# Mutating a minibinder against an Aspergillus niger amidohydrolase family protein

The target is an amidohydrolase family protein from Aspergillus niger, possibly just one domain of it.

Target sequence: MTVDDDPLQIWRPYLQQLPAHHDPSSVNLADLENHLLNGVPRVLTRRNEIHVRLTDVYDDHRATKLHRDLESLQGFFTTESAIPDGLNIRILSIYSSASILPLKITPLFMALLLERYAVHPSFIQVLLSFGRNVHISEAGNSLLCVDERENDACES

Starting binder: SVNPQNGPNNINILISRPTPELIAFFQRLAEEAAAARAAAGPVVLTEEEQEEEVEELIERAIRELRRIRRRQ

The predicted pose of the binder on its target:
Amino acid sequence: MTVDDDPLQIWRPYLQQLPAHHDPSSVNLADLENHLLNGVPRVLTRRNEIHVRLTDVYDDHRATKLHRDLESLQGFFTTESAIPDGLNIRILSIYSSASILPLKITPLFMALLLERYAVHPSFIQVLLSFGRNVHISEAGNSLLCVDERENDACES
Amino acid sequence: SVNPQNGPNNINILISRPTPELIAFFQRLAEEAAAARAAAGPVVLTEEEQEEEVEELIERAIRELRRIRRRQ
């Protein structure tokens, strides 16, 4: 992925697929691009300091995978090509050392995550609340991704 | 500022087929997290404490899935 002067390079796959998954009126692209360029990098790690837990919940069991470094996350994104049959819910938990410190995931892998699951851009506002003293409820009320798993036929 | 996401030190992304019941559940989780964040300041949790909070979220999600299934 080589781009000379595109500061939004890692975010382009996410940005390009948004019209296919979300109502254009619910997305302010200029604001989103500004947040991705100027806000989100501040709240994510730039090091091999990874702590992401994946939990897949099925009818009769659950499976957990813990990713503690870049190689492990790269392996996940490289090898997982399909949503497992029978999966009811997938929970991706991203940790930090303290509520005011960066989340233990890199911008590249966050971008891959947002694109893979077509996460609604409102989630970005939740990410940005990490570095702010926010006592305003409207800023943090959209924490979770919805409407993600319906693309089992479209994406392949 | 403080992240409201089901635990002061972590963010959780829940991914499922979009049903009205699960969407409503996810929205309730987000509202509860925002309210808790409004009441709290900066927080430091040990790794074990963070894992406990994530486990509570997982168990709550499993209970909600079972509740939804019983109505069907």

Every structure and binding outcome described here is a computational prediction, not a measurement.

## 1. V2S + N9Y

Binder V2, in the first strand, has no lasting target contact, while loop residue N9 hydrogen-bonds to target S96, S97 and S99 and rests against A98. Predicted affinity is much lower for this mutant. The binder repositions, and Y9 keeps only the main-chain bond to S96. Tyrosine may be too bulky for this serine-rich loop, though V2S could also contribute.

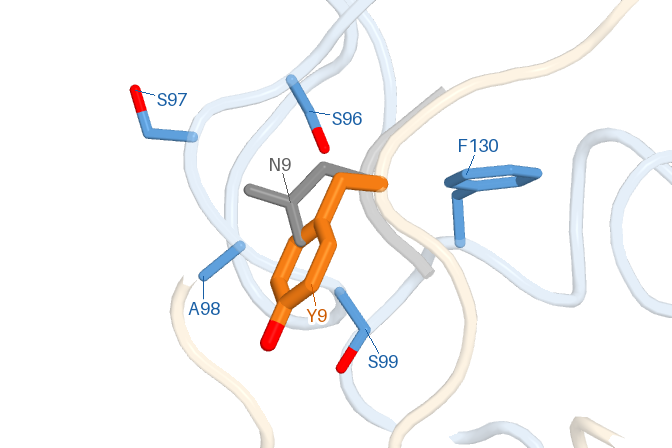
N9Y beside target S96 to S99 and F130, with the old side chain gray, the new one orange and target residues blue. These views use one predicted model apiece and draw its polar contacts as dashes; a bond that most other predictions lack is treated as absent in the text.

## 2. R17S + A38T

The binder's loop residue R17 grazes target N88, and A38, in the first helix, makes no regular contact. The calculation disfavors the pair. Neither position changes its contacts, but the binder moves, separating its I23 and F26 from target V146 and L144. The contacts do not show why.

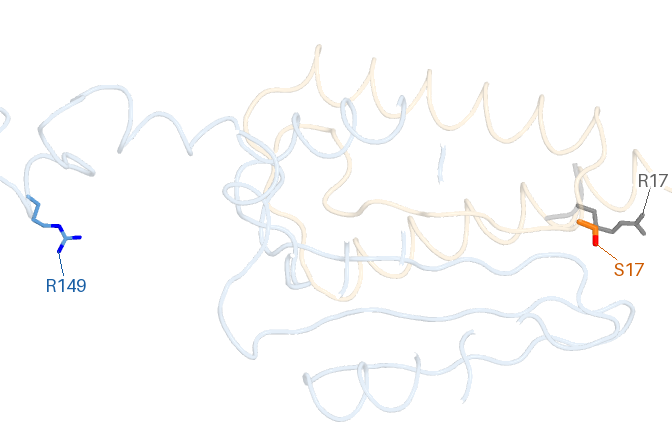
R17S, shown with target R149.

## 3. R37F + I62M

R37, in the binder's first helix, brushes target A139 and G140, while I62, in the second, lies against target V57. These mutations are predicted to destabilize the complex severely. M62 still reaches V57, but F37 finds no partner, and binder N9 loses its bond to target S97 as the chain resettles. Arginine may suit position 37 better than an unpartnered aromatic ring.

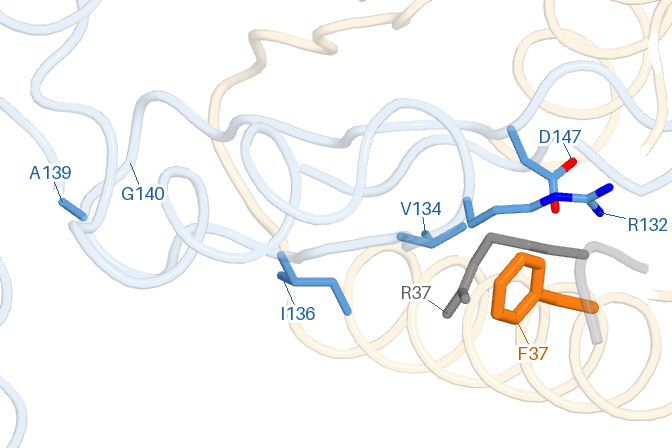
R37F near target I136, A139 and G140.

## 4. A30I + E31N

In the binder's first helix, A30 skims target N141 to L144, and E31 skims N141. The mutant is predicted to diminish binding sharply. I30 gains contact with target L143, but N31 has none, and binder L65 leaves target N88. Possibly the branched isoleucine crowds the site, or asparagine, a poor helix former, weakens the helix.

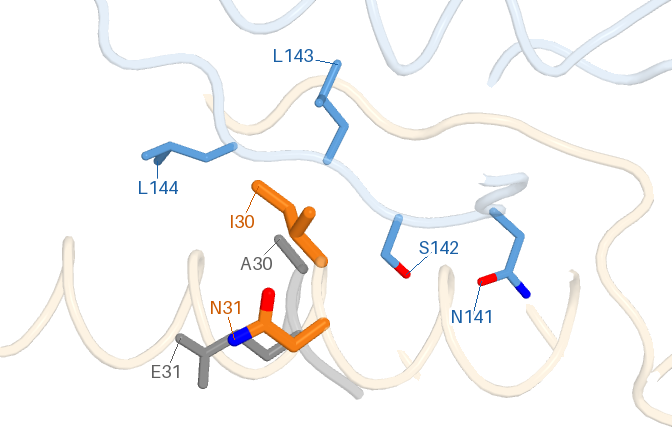
A30I + E31N beside target N141 to L144.

## 5. L14W + A30S

L14, in the binder's second strand, sits against target I91 and L144, and binder A30 lightly meets target N141 to L144. Predicted affinity is lower. W14 covers target I89 and I91 but not L144, S30 only grazes S142, and the binder settles differently. Leucine may simply fit this hydrophobic site better than the larger ring.

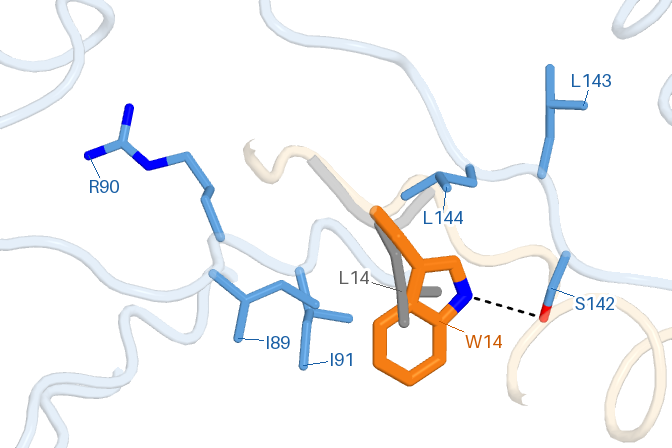
L14W among target I89, I91 and L144.

## 6. P4F + V44T

P4, in the binder's first strand, has no persistent contact, and loop residue V44 brushes target S97 and A98. The pair is predicted to boost binding and becomes the current lead. The binder reorients, F4 nestles against target S122, F123 and V126, and binder N6 reaches target V126 and F130. T44 behaves much as valine did, so covering this largely hydrophobic helix face is the likelier source of the gain.

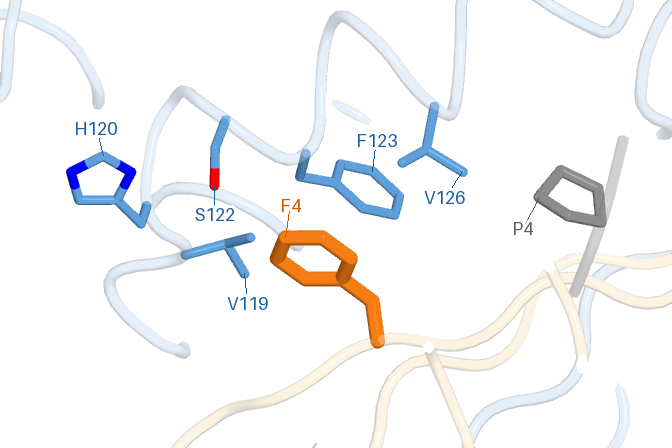
P4F near target S122, F123 and V126, with the old binder superimposed on the new pose.

## 7. N6M + N9T

Binder N6 lies against target V126 and F130, while binder N9 bonds to the main chain of target S96 and S99 and contacts A98. The calculation favors this mutant, and both mutations enter the current lead. M6 keeps the same partners, and T9 retains S96 and A98 but gives up S99. Methionine plausibly suits the nonpolar patch better than an amide, although the two effects cannot be separated.

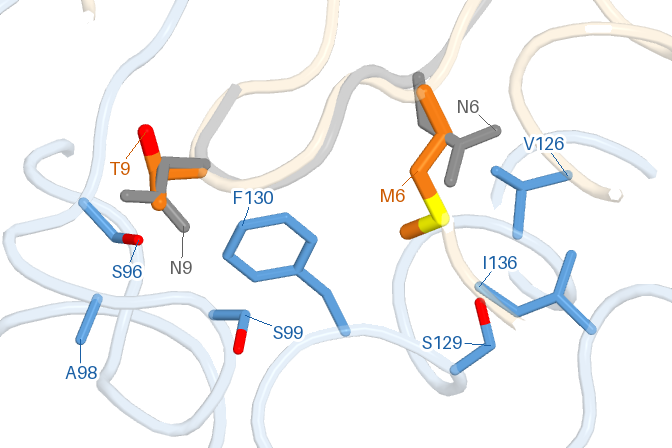
N6M + N9T with target S96, A98, V126 and F130.

## 8. L22V + E51Y

L22, in the binder's first helix, grazes target I89. E51, in the second, forms a salt bridge with target R53 and a hydrogen bond with Y95. The changes are predicted to destabilize the complex. Y51 bonds to target H51 and lies against R53 and Y95, but the charge pair is gone. V22 loses contact, and binder R17 drops its main-chain bond to target N88. Any of these losses could matter.

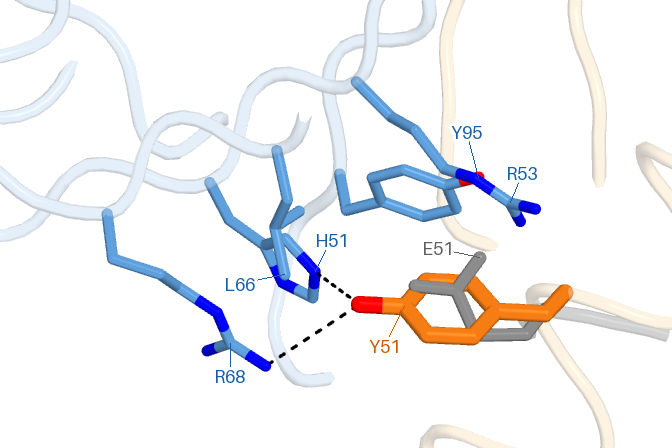
E51Y among target H51, R53 and Y95.

## 9. S16Y + E51Q

S16, in the binder's second strand, lightly meets target N88 and I89, while binder E51 engages target R53 and Y95. Predicted affinity is about the same, and the current lead stays. Y16 leans on I89, whereas Q51 makes only faint contact. Either the salt bridge is dispensable or the tyrosine compensates for it.

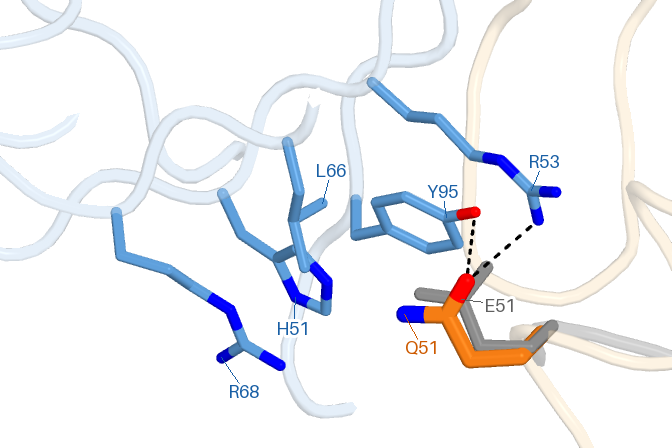
E51Q near target R53 and Y95.

## 10. P42E + I58V

The binder's loop residue P42 rests on target I100, and I58, in the second helix, on target T55 and R62. This mutant is predicted to stabilize the complex and takes over as the current lead. Both new residues keep those partners, while binder N12, E47 and E55 gain contact with target I91, H51 and R53, respectively. The smaller valine may let the helix seat more snugly, but P42E could equally be responsible.

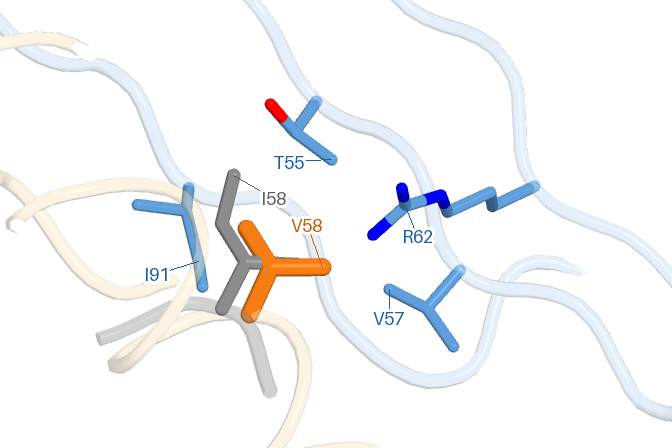
I58V beside target T55, V57, R62 and I91.

## 11. F4L + A38S

Binder F4 covers target S122, F123 and V126, and binder A38 skims target N141. The calculation disfavors these substitutions. L4 no longer reaches S122, S38 has no partner, and binder V2 slips off target Y117. As in mutant 6, the broad aromatic ring seems useful for holding the first strand against the target.

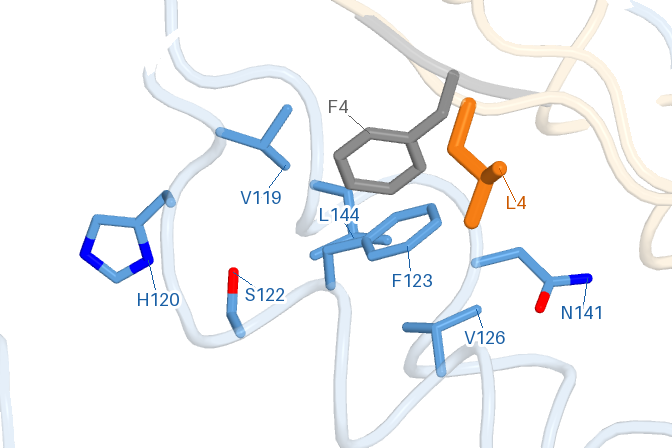
F4L against target S122, F123 and V126.

## 12. L22Q + R37F

In the current lead, L22 sits against target I89, and R37 bonds to the backbone of target S99 while lying along F130. Predicted affinity is far lower. Q22 loses I89, and F37 merely brushes target S129. The likely costs are a hydrophobic contact and a hydrogen bond that phenylalanine's side chain cannot donate.

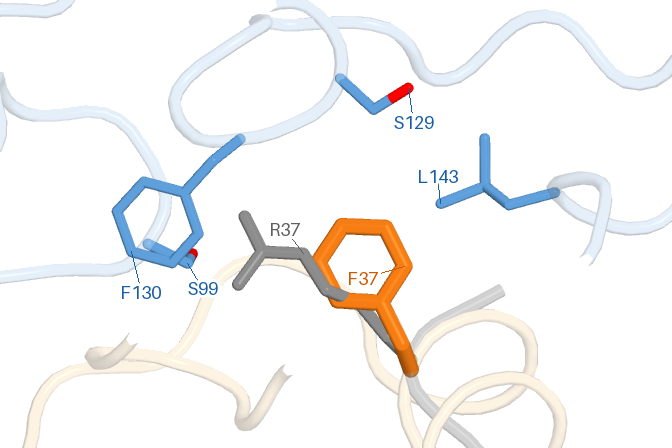
R37F near target S99, S129 and F130.

## 13. L22S + Q50F

Binder L22 contacts target I89, while Q50, in the binder's second helix, lies on target Y95 and bonds to the backbone of S96. The combination is predicted to destabilize the complex greatly. F50 spreads across target H51, R53, S93 and Y95 but loses the hydrogen bond, and binder N10 leaves Y95. S22 falls short of I89. The wider aromatic contact apparently cannot repay these losses.

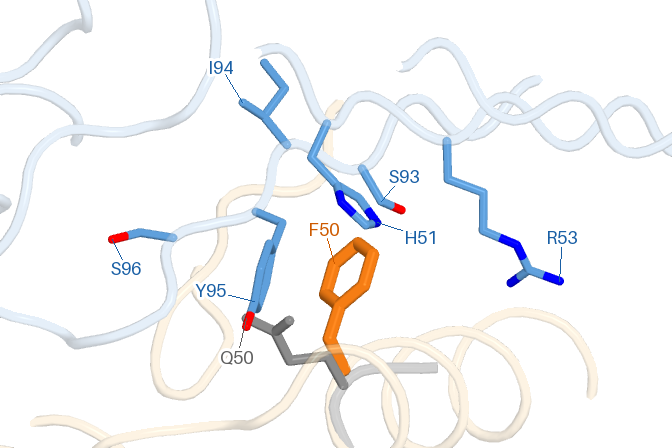
Q50F among target H51, R53, S93, Y95 and S96.

## 14. T9N + T44E

Binder T9 pairs its main chain with target S96 and touches A98, and binder T44 grazes target S97 and A98. The calculation strongly disfavors this mutant. N9 adds hydrogen bonds to S96 and S99, and E44 presses against A98, yet binder N12 and L57 both leave target I91. Glutamate may be poorly accommodated beside this uncharged loop, or threonine may be better at position 9, as mutant 7 would allow.

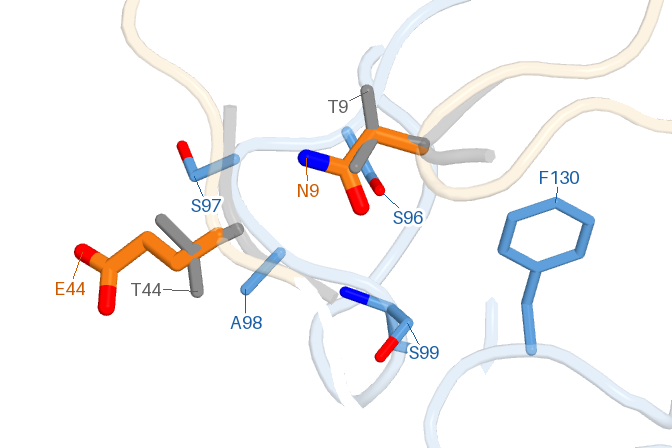
T9N + T44E along target S96 to S99.

## 15. L14A + E47H

Binder L14 lies against target I91. E47, in the binder's second helix, contacts target H51 and forms a salt bridge with R68. The pair is predicted to diminish binding. A14 hardly reaches I91, and H47 only brushes H51, with no salt bridge. Lost hydrophobic cover and lost charge pairing are both plausible causes.

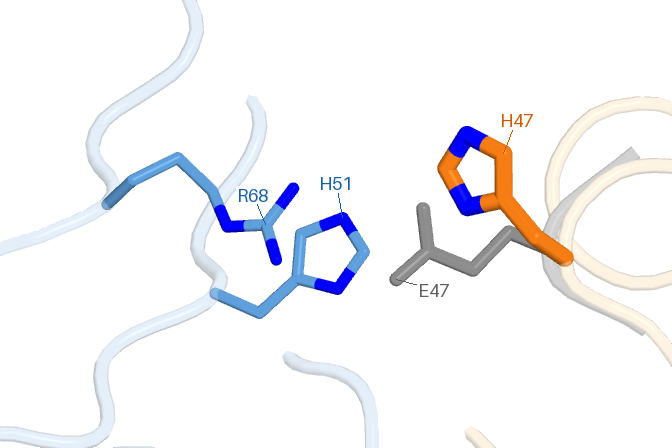
E47H near target H51 and R68.

## 16. N10L + L22M

N10, in the binder's second strand, rests on target Y95, and binder L22 on target I89. Predicted affinity is markedly lower. Both replacements keep their partners, so the contacts do not explain the drop. If position 22 contributes, it needs more than a nonpolar side chain that reaches I89.

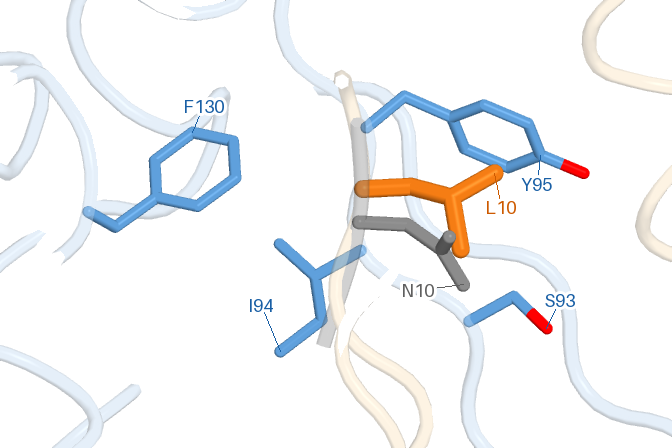
N10L beside target S93, I94 and Y95.

## 17. Q50L + A61F

In the binder's second helix, Q50 engages target Y95 and S96, while A61 skims target I89 and I91. These mutations are predicted to destabilize the complex. L50 keeps Y95 but loses the bond to S96. F61 meets target N88 and I89, while binder V2 and F4 lose some of their hold on the target. As in mutant 13, the missing glutamine hydrogen bond is a suspect.

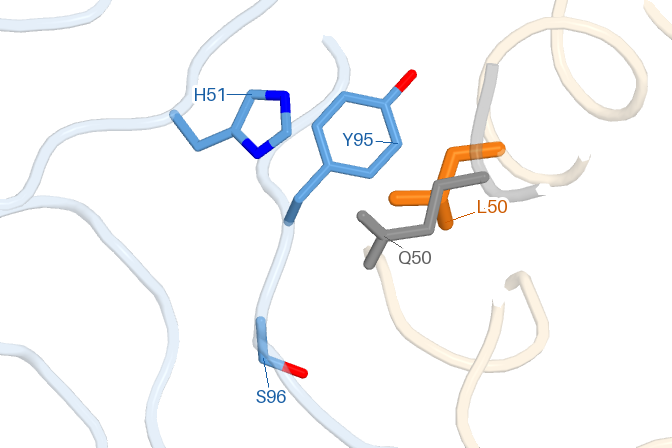
Q50L with target H51, Y95 and S96.

## 18. R37E + Q50T

Binder R37 and Q50 bond to the backbone of target S99 and S96, and lie against F130 and Y95, respectively. The mutant is predicted to diminish binding. E37 bonds to target N133 instead, T50 keeps only Y95, and binder V43 loses its main-chain pairing with S99. The two original side chains probably help secure the binder around this target loop.

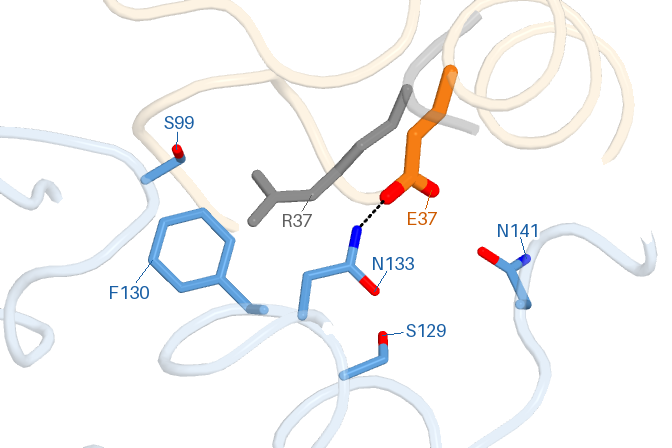
R37E near target S99, F130 and N133.

## What the predictions favor

The best design is mutant 10, which carries P4F + N6M + N9T + P42E + I58V + V44T. Its predicted affinity is far higher than that of the starting binder, and its interface is modelled with confidence.

Final binder: SVNFQMGPTNINILISRPTPELIAFFQRLAEEAAAARAAAGEVTLTEEEQEEEVEELVERAIRELRRIRRRQ

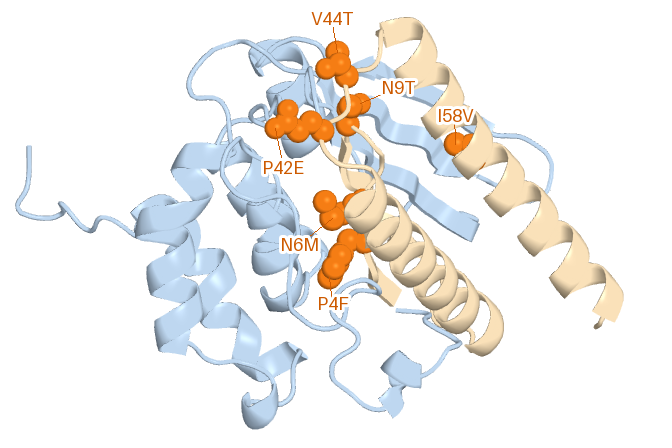
The final complex, with the target pale blue, the binder pale orange and side chains that differ from the start as orange spheres.

Mutations came in pairs, so preferences at single positions remain inferences. The modelled core is a strand pairing, in which binder T9, I11, I13, I15 and R17 form main-chain bonds with target S96, I94, L92, R90 and N88. Beside it, the predictions favor hydrophobic cover for target Y117, F123, V126 and F130, supplied by the binder's strand isoleucines, V2, an aromatic ring at position 4 and methionine at 6. Target I89 and I91 appear best served by leucines at binder positions 22 and 14, with valine at 58 against nearby target T55 and R62.

Around the target's S96 to S99 loop, the calculation favors a compact threonine at binder position 9 and hydrogen-bond donors at 37 (arginine) and 50 (glutamine). Acidic binder residues at 47, 55 and 59 complement target R68, R53 and R62, while the charge at 51 seems less essential.

The predictions argue against bulky aromatics at binder positions 9, 14, 37 and 50, against replacing L22, A30 or N10, and against glutamate at 44. Extra contacts alone are a poor guide, since several mutants gained them and still had lower predicted affinity.